Researcher: The target is a bacterial DUF305 domain-containing protein: MNTRIAPILTLALAMSAIGSAQAQTAQTQPATDCSANALHAIVEQGNMMAADQKTSGDVDHDAMMMMAAHNKAASDLAEFEMRCGKSQKAKDAAKQAYDSNREQMTMLQKLLETGP

The starting nanobody, numbered sequentially, is: QVQLVESGGGSVQAGGSLRLSCAASGYTNGILQWAWFRQAPGKGDERVAVIYAGNGNTNYADSVKGRFTISQDNAKNTVYLQMNSLKPEDTALYYCASITLIDGGSFQENWGQGTQVTVSS

Structure prediction before any mutation:
């Protein structure tokens, strides 16, 4: 059975006009969720993390923190593809992107812990 | 999961000194840097000092250089701000921040609630 993720009340109101099947959404496990909604949530969280950064007045610091937020989102997308993808070529590309992002995060960590 | 609590604020006459403390509790492994910020009435936030936990290097805003000193005590998970030669324009809410490396290789910013410093003429 194809389980769709829907908000219990609000999305059900928007989706109920044509007898939509009831989705069961108790104790949802996001790590096993391969829906388009789960994919979009990763990007939304990354955008919120970058947007919520306080400006320190140090452009090097601020840019590195925003880069780190975007790198986190890119790593989560790569993990999503490795878990949920159907194409082995795409999964292999995601693994390479994941490994490259970890190298970038290590570099950013050193700059954040020692200064630019 | 890191909680930051400031102390040491108060009122002092111009020319005086105060020492602020910020203690971290919870998950304190992987702190990459500490900073002190201040927010004066009607102004935005200003980072006045930063200390990099990896090498102990420091940097200061021009407005406080030579008067303020940031330091850390890793055994106590505490950062300090020694404020000397205080001026009325140093009046602000002072709060600490830290950047922590967390599981999964990402960074988390942590913020304290702040402690008020008031410098009278």
């Amino acid at each position: 059975m194809n389980t769709r993720i829907a908000p219990i009340l609000t999305l059900a109101l928007a989706m109920s006009a044509i007898g939509s099947a009831q989705a069961q959404t108790a104790q949802t496990q996001p790590a096993t969720d391969c829906s388009a909604n789960a994919l979009h949530a990763i990007v939304e969280q990354g955008n919120m993390m970058a947007a919520d950064q306080k400006t320190s007045g140090d452009v090097d610091h601020d840019a590195m923190m925003m880069m780190a937020a975007h790198n986190k989102a890119a790593s989560d997308l790569a993990e999503f593809e490795m878990r949920c993808g159907k194409s082995q070529k795409a999964k292999d590309a995601a693994k390479q992107a994941y490994d490259s992002n970890r190298e970038q995060m290590t570099m950013l960590q050193k700059l954040l812990e020692t200064g630019p | 999961q890191v909680q930051l609590v400031e102390s040491g604020g108060g009122s002092v006459q111009a020319g005086g000194s105060l020492r602020l403390s910020c203690a971290a509790s919870g998950y304190t492994n992987g702190i990459l840097q500490w900073a002190w910020f201040r927010q004066a009435p009607g102004k935005g936030d200003e980072r006045v000092a930063v200390i990099y936990a990896g090498n102990g290097n420091t940097n200061y805003a021009d407005s406080v250089k030579g008067r303020f000193t940031i330091s850390q005590d890793n055994a106590k998970n505490t950062v300090y701000l020694q404020m000397n030669s205080l001026k009325p324009e140093d009046t602000a809410l002072y709060y600490c921040a830290s950047i922590t490396l967390i599981d999964g290789g990402s960074f988390q910013e942590n913020w304290g609630q702040g402690t008020q410093v008031t410098v009278s003429s």

Modeller: All structures and changes in binding here are predictions, not measurements.

Researcher: Take N57R, G105W and E109Q. Binder N57 and G105 graze target T114 and M105 respectively, and E109 rests on target M65. Would this mutant be a stronger or weaker candidate?

Modeller: Stronger, the prediction suggests, so it becomes the working design. R57 hydrogen-bonds to the target's T114–P116 backbone, W105 covers target K72, S75, Y98, R102 and M105, and binder Q109 adds hydrogen bonds to target Q53 and K54. Any of these could help.

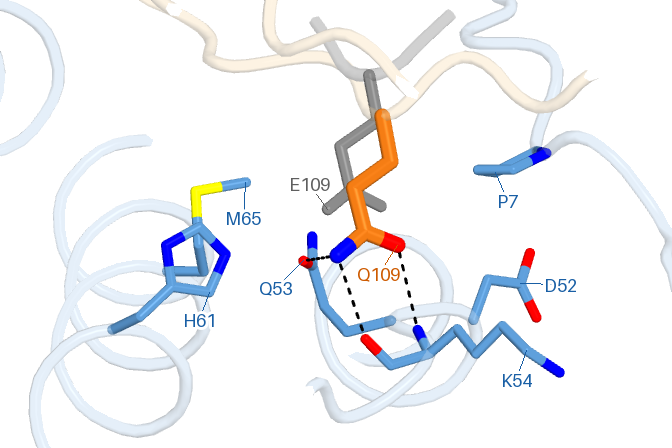
E109Q near target Q53, K54 and M65, with the old side chain gray, the new orange and the target blue. Only one of the repeated predictions is pictured each time, with dashes for its possible hydrogen bonds; the text counts only contacts that most of the models share.

Researcher: What happens to binding with Y52F, G54L and W105M? Y52 lies along target E113–G115, G54 bonds to target E113 backbone to backbone, and W105 covers that broad patch.

Modeller: It is predicted to go down. F52 keeps the same neighbours and L54 adds contact, but the methionine reaches only target K72 and R102. Losing tryptophan's broad face may be the cost.

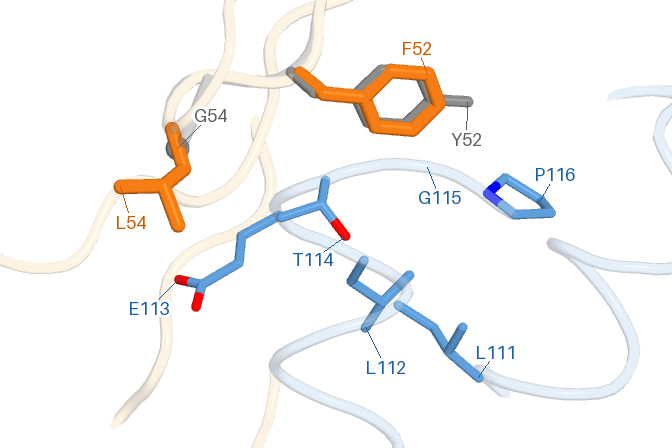
Y52F and G54L near target E113, T114 and G115.

Researcher: Is binding gained or reduced with L32M, S106Y and Q108K? L32 meets target Q109, L112 and E113. S106 skims target M49 and K72, and Q108 skims target I8.

Modeller: Gained, as modelled, and all three edits carry forward. M32 keeps leucine's partners and K108 finds no lasting one. Y106 settles against target M49, a plausible gain since aromatic rings pair well with methionine.

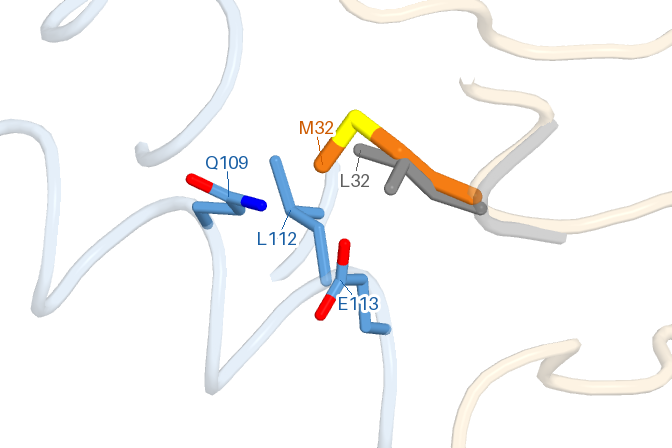
L32M beside target Q109, L112 and E113.

Researcher: Would Y52F, Y106I, F107Y and Q109R make a stronger or weaker candidate? Y52 and Y106 sit as before. F107 nestles among target M65, A68, M105, L108, Q109 and L112, while binder Q109 meets target Q53, K54 and M65.

Modeller: Much weaker, by prediction, with no reliable placement to read contacts from. Burying a hydroxyl in the largely hydrophobic site of F107 could be costly, but four edits share the blame.

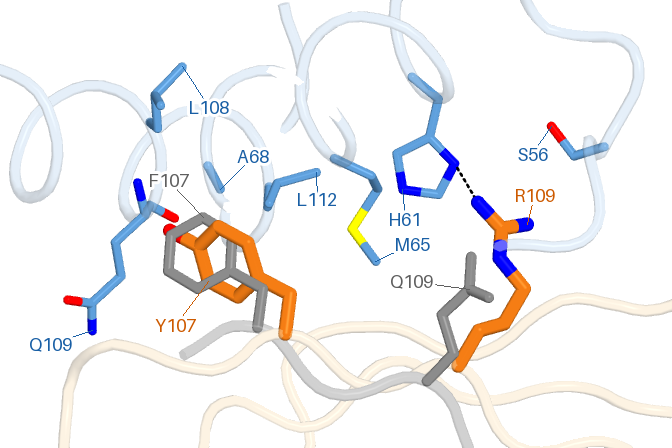
F107Y and Q109R near target H61, M65, L108 and L112.

Researcher: What happens with Y52Q, N55H, F107M and Q109T? N55 hydrogen-bonds to the backbone of target T114, and the others sit as just described.

Modeller: Predicted binding falls sharply, and again the complex is too uncertain to interpret. Both mutants alter binder positions 52, 107 and 109, so I suspect those without being able to choose among them.

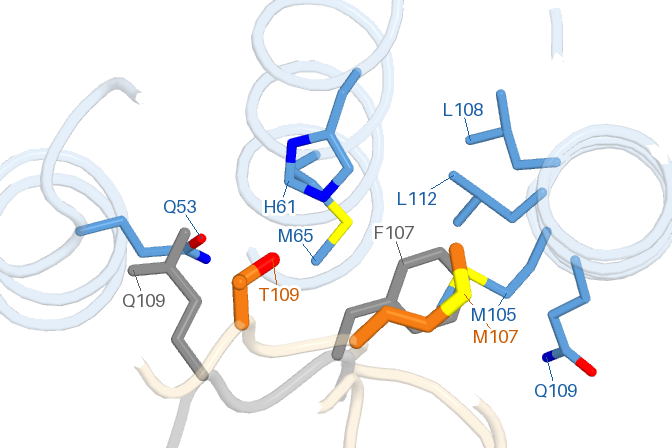
F107M and Q109T near target Q53, M65 and L112.

Researcher: Is binding gained or reduced with I102L and W105G? I102 has no lasting target partner, while W105 spans target K72, S75, Y98, N101, R102 and M105.

Modeller: Greatly reduced, the prediction says. L102 still makes no regular contact, and glycine only brushes target K72 and M105. The ring's packing is probably missed because nothing replaces it.

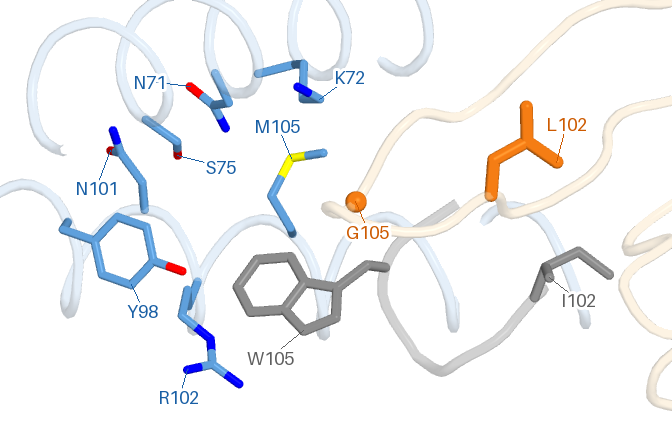
W105G and I102L near target K72, Y98, R102 and M105.

Researcher: Would Y52S, G54Y and Y106V be stronger or weaker? These positions hold target E113–G115, the target E113 backbone and target M49, respectively.

Modeller: Far weaker, in the model. V106 still reaches target M49, but the binder shifts. S52 and Y54 both meet target E113, the backbone bond from position 54 disappears, and binder D45 loses its salt bridge to target K54. Swapping large and small residues in CDR2 may unseat it.

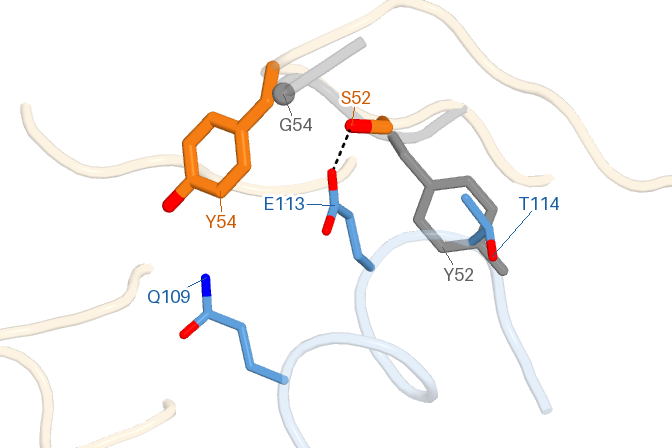
Y52S and G54Y near target E113 and T114, with the old binder laid onto the new pose.

Researcher: What happens with W34M and W105G? W34 makes no regular target contact, and W105 still has its broad patch.

Modeller: Binding is expected to drop. M34 stays off the target and G105 only grazes target M105. Binder R47 gains hydrogen bonds to target S56 and H61, apparently too little to replace the tryptophan at 105.

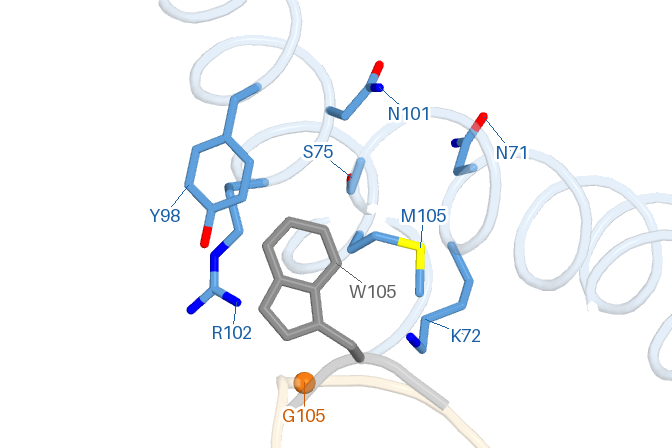
W105G near target K72, Y98, R102 and M105.

Researcher: Is binding gained or reduced with I99V, I102L, G104D and W105G? I99 touches target M65, I102 and G104 have no lasting partners, and W105 is as before.

Modeller: Gained, by prediction, giving a new working design. The pose shifts, with V99 still on target M65. D104 makes a backbone hydrogen bond with target K72, and Y106 now reaches target Q45 and bonds to the target G46 backbone. I102L with W105G fares badly alone, so I99V, G104D or both seem to enable an arrangement that does without tryptophan.

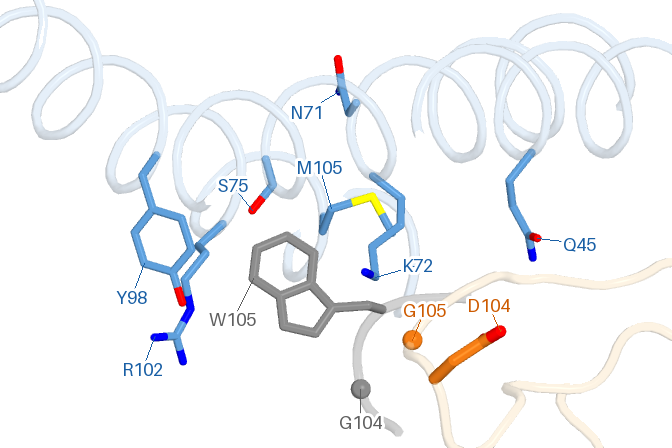
W105G and G104D near target Q45, K72 and M105.

Researcher: Would G105L and Q109T be stronger or weaker? G105 skims target K72 and M105, and binder Q109 now hydrogen-bonds to target H61.

Modeller: The prediction is weaker. L105 leans on target R102 and M105, and T109 bonds to target Q53. D104 gains salt bridges but sits near the like-charged target D76, while Y106 loses target G46 and A69. Dislodging that tyrosine may outweigh the additions.

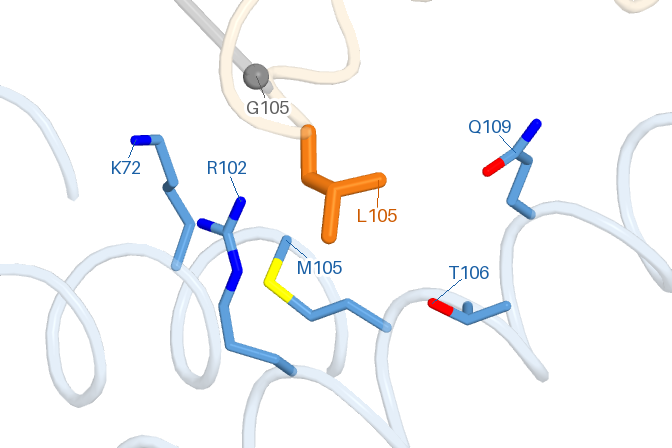
G105L near target K72, R102 and M105.

Researcher: What happens with W34M and A53S? W34 remains off the target, and A53 just brushes target E113.

Modeller: Modelled binding goes up, and both edits join the working design. Neither gains a contact, though binder R47, Y95 and Q109 pick up target S56, K54 and Q53, respectively. The effect may be indirect; the edited residues' contacts don't explain it.

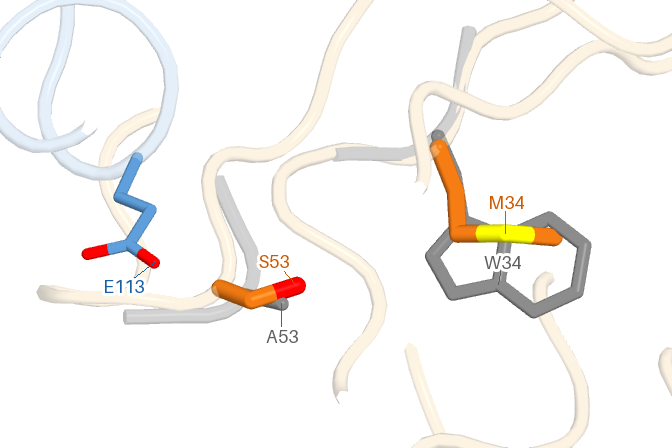
A53S and W34M, with target E113.

Researcher: Is binding gained or reduced with D104E, Y106E and K108H? D104 bonds to target Q45 and K72. Y106 fits among target Q45, G46, M49, A69 and K72. K108 now touches target M49 and forms a salt bridge with target D52.

Modeller: Heavily reduced, as computed. E104 and E106 form salt bridges with target R102 and K72, but most of the tyrosine's contacts vanish and H108 finds no partner. Exposed charge pairs are probably a poor exchange for a well-seated ring.

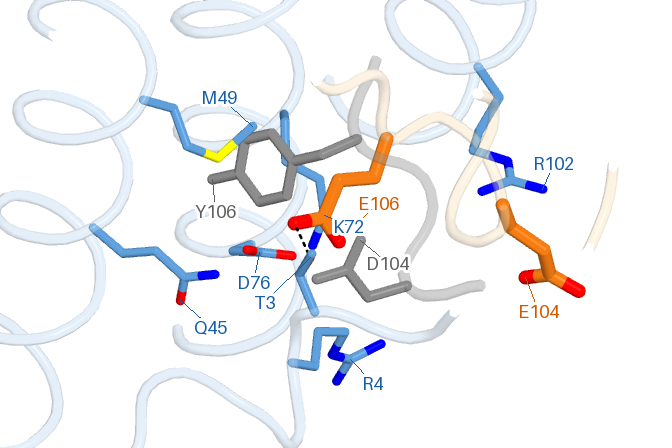
Y106E and D104E near target M49, K72 and R102.

Researcher: Would M32L, D103P and G105S be stronger or weaker? M32 meets target Q109, L112 and E113, D103 has no regular partner, and G105 only skims the surface.

Modeller: Much weaker, it is predicted. L32 keeps the same partners, and P103 and S105 add little. Yet D104 loses its backbone bond with target K72, and Y106 loses target Q45 and its bond to target G46. Proline or serine may restrict the shape CDR3 needs.

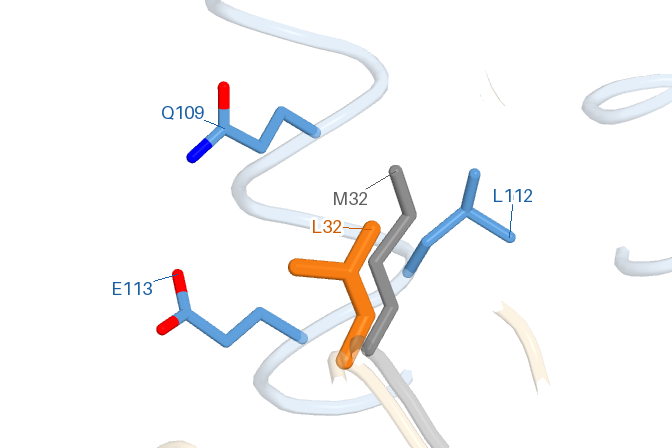
M32L beside target Q109, L112 and E113.

Researcher: What happens with N55H and G105S? N55 bonds to the target T114 backbone, and G105 grazes target K72 and M105.

Modeller: Predicted binding drops steeply. H55 touches target T114 without the hydrogen bond. S105 meets target K72, but D104 and Y106 suffer the same losses as before. That repetition suggests this loop arrangement relies on glycine's backbone freedom, though N55H may also hurt.

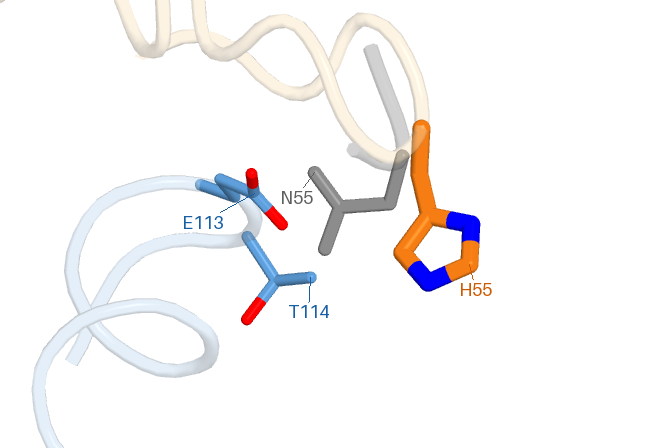
N55H beside target E113 and T114.

Researcher: Is binding gained or reduced with D104S, Y106T and K108Q? Those residues hold the target surface around Q45, M49, D52 and K72.

Modeller: Greatly reduced, in the prediction. S104 and T106 retain only target K72, the serine faintly, and Q108 loses the salt bridge. The smaller residues presumably cannot span this surface.

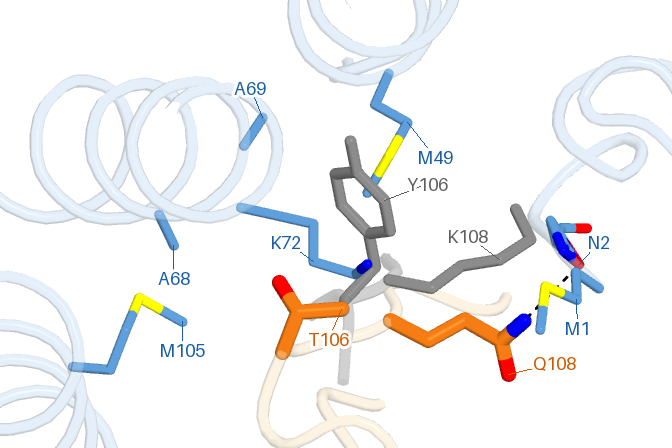
Y106T and K108Q near target M49, A69 and K72.

Researcher: Would Q33L, Y52N and N55S be stronger or weaker? Q33 and N55 bond to the backbone of target L112 and T114, respectively, and Y52 lies along target E113–G115.

Modeller: Far weaker, as modelled. L33 contacts target L112 and E113, and N52 bonds to target E113, but both original hydrogen bonds go and the binder shifts. Those bonds probably help hold it in register.

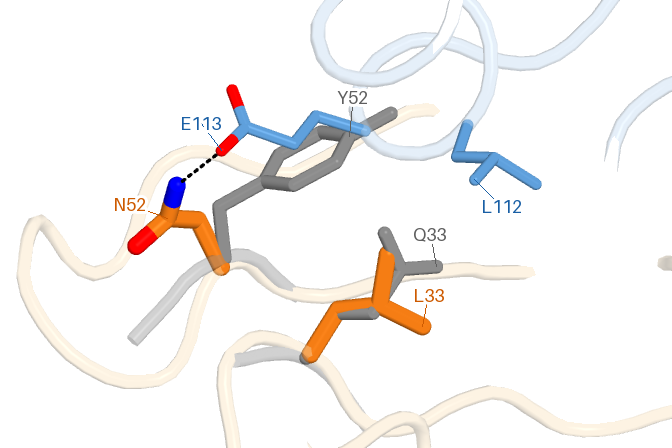
Y52N and Q33L near target L112 and E113, with the old binder laid onto the new pose.

Researcher: What happens with Y106L and F107L? Y106 occupies the site around target G46 and M49, and F107 the one around target M65 and L112.

Modeller: Binding is predicted to fall sharply. L106 keeps only target M49 and K72, and L107 only target M65 and A68. Hydrophobicity alone seems insufficient, as leucine lacks the rings' reach and tyrosine's hydroxyl.

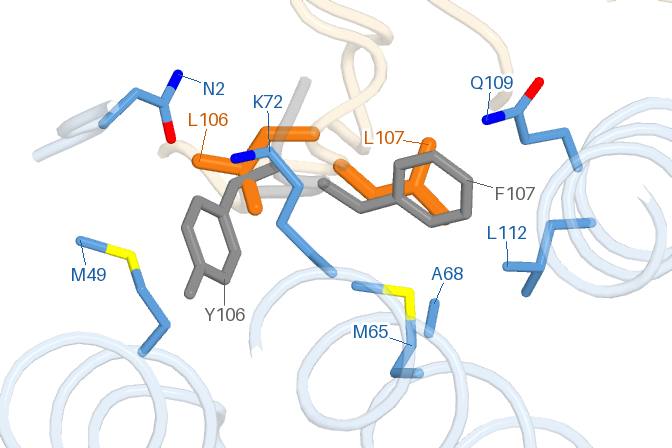
F107L and Y106L near target M49, M65, A68 and K72.

Researcher: Which design is best overall?

Modeller: The working design that adds W34M and A53S. It has a confidently modelled interface and is predicted to bind far better than the start: QVQLVESGGGSVQAGGSLRLSCAASGYTNGIMQMAWFRQAPGKGDERVAVIYSGNGRTNYADSVKGRFTISQDNAKNTVYLQMNSLKPEDTALYYCASVTLLDDGYFKQNWGQGTQVTVSS

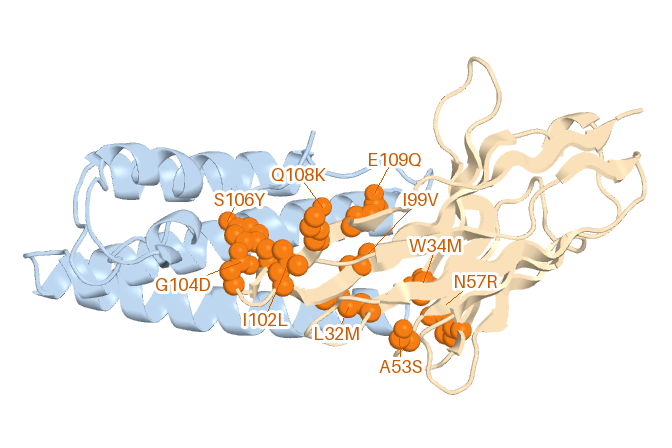
The final complex, with the target pale blue, the binder pale orange and side chains that differ from the start as orange spheres.

Researcher: What does this target want from a binder?

Modeller: The predictions favor two aromatic anchors in CDR3: binder F107 in the hydrophobic site of target M65, A68, M105, L108 and L112, and binder Y106 against target Q45, G46 and M49. Around them, they favor D104 for hydrogen bonding, a flexible G105 and a positive K108 facing target D52. Tryptophan at 105 appears useful in the earlier loop arrangement.

Along target L112–G115, they favor backbone hydrogen bonds from binder Q33, G54, N55 and R57, with the Y52 ring alongside. At the target's Q53–D58 loop, binder D45 and R47 supply complementary charges and binder Q109 a hydrogen bond.

They argue against shrinking the aromatic anchors, trading backbone bonds for bulk, or adding a side chain at 105 once Y106 is seated. Since edits come in groups, these preferences are inferences that depend on the neighbouring residues.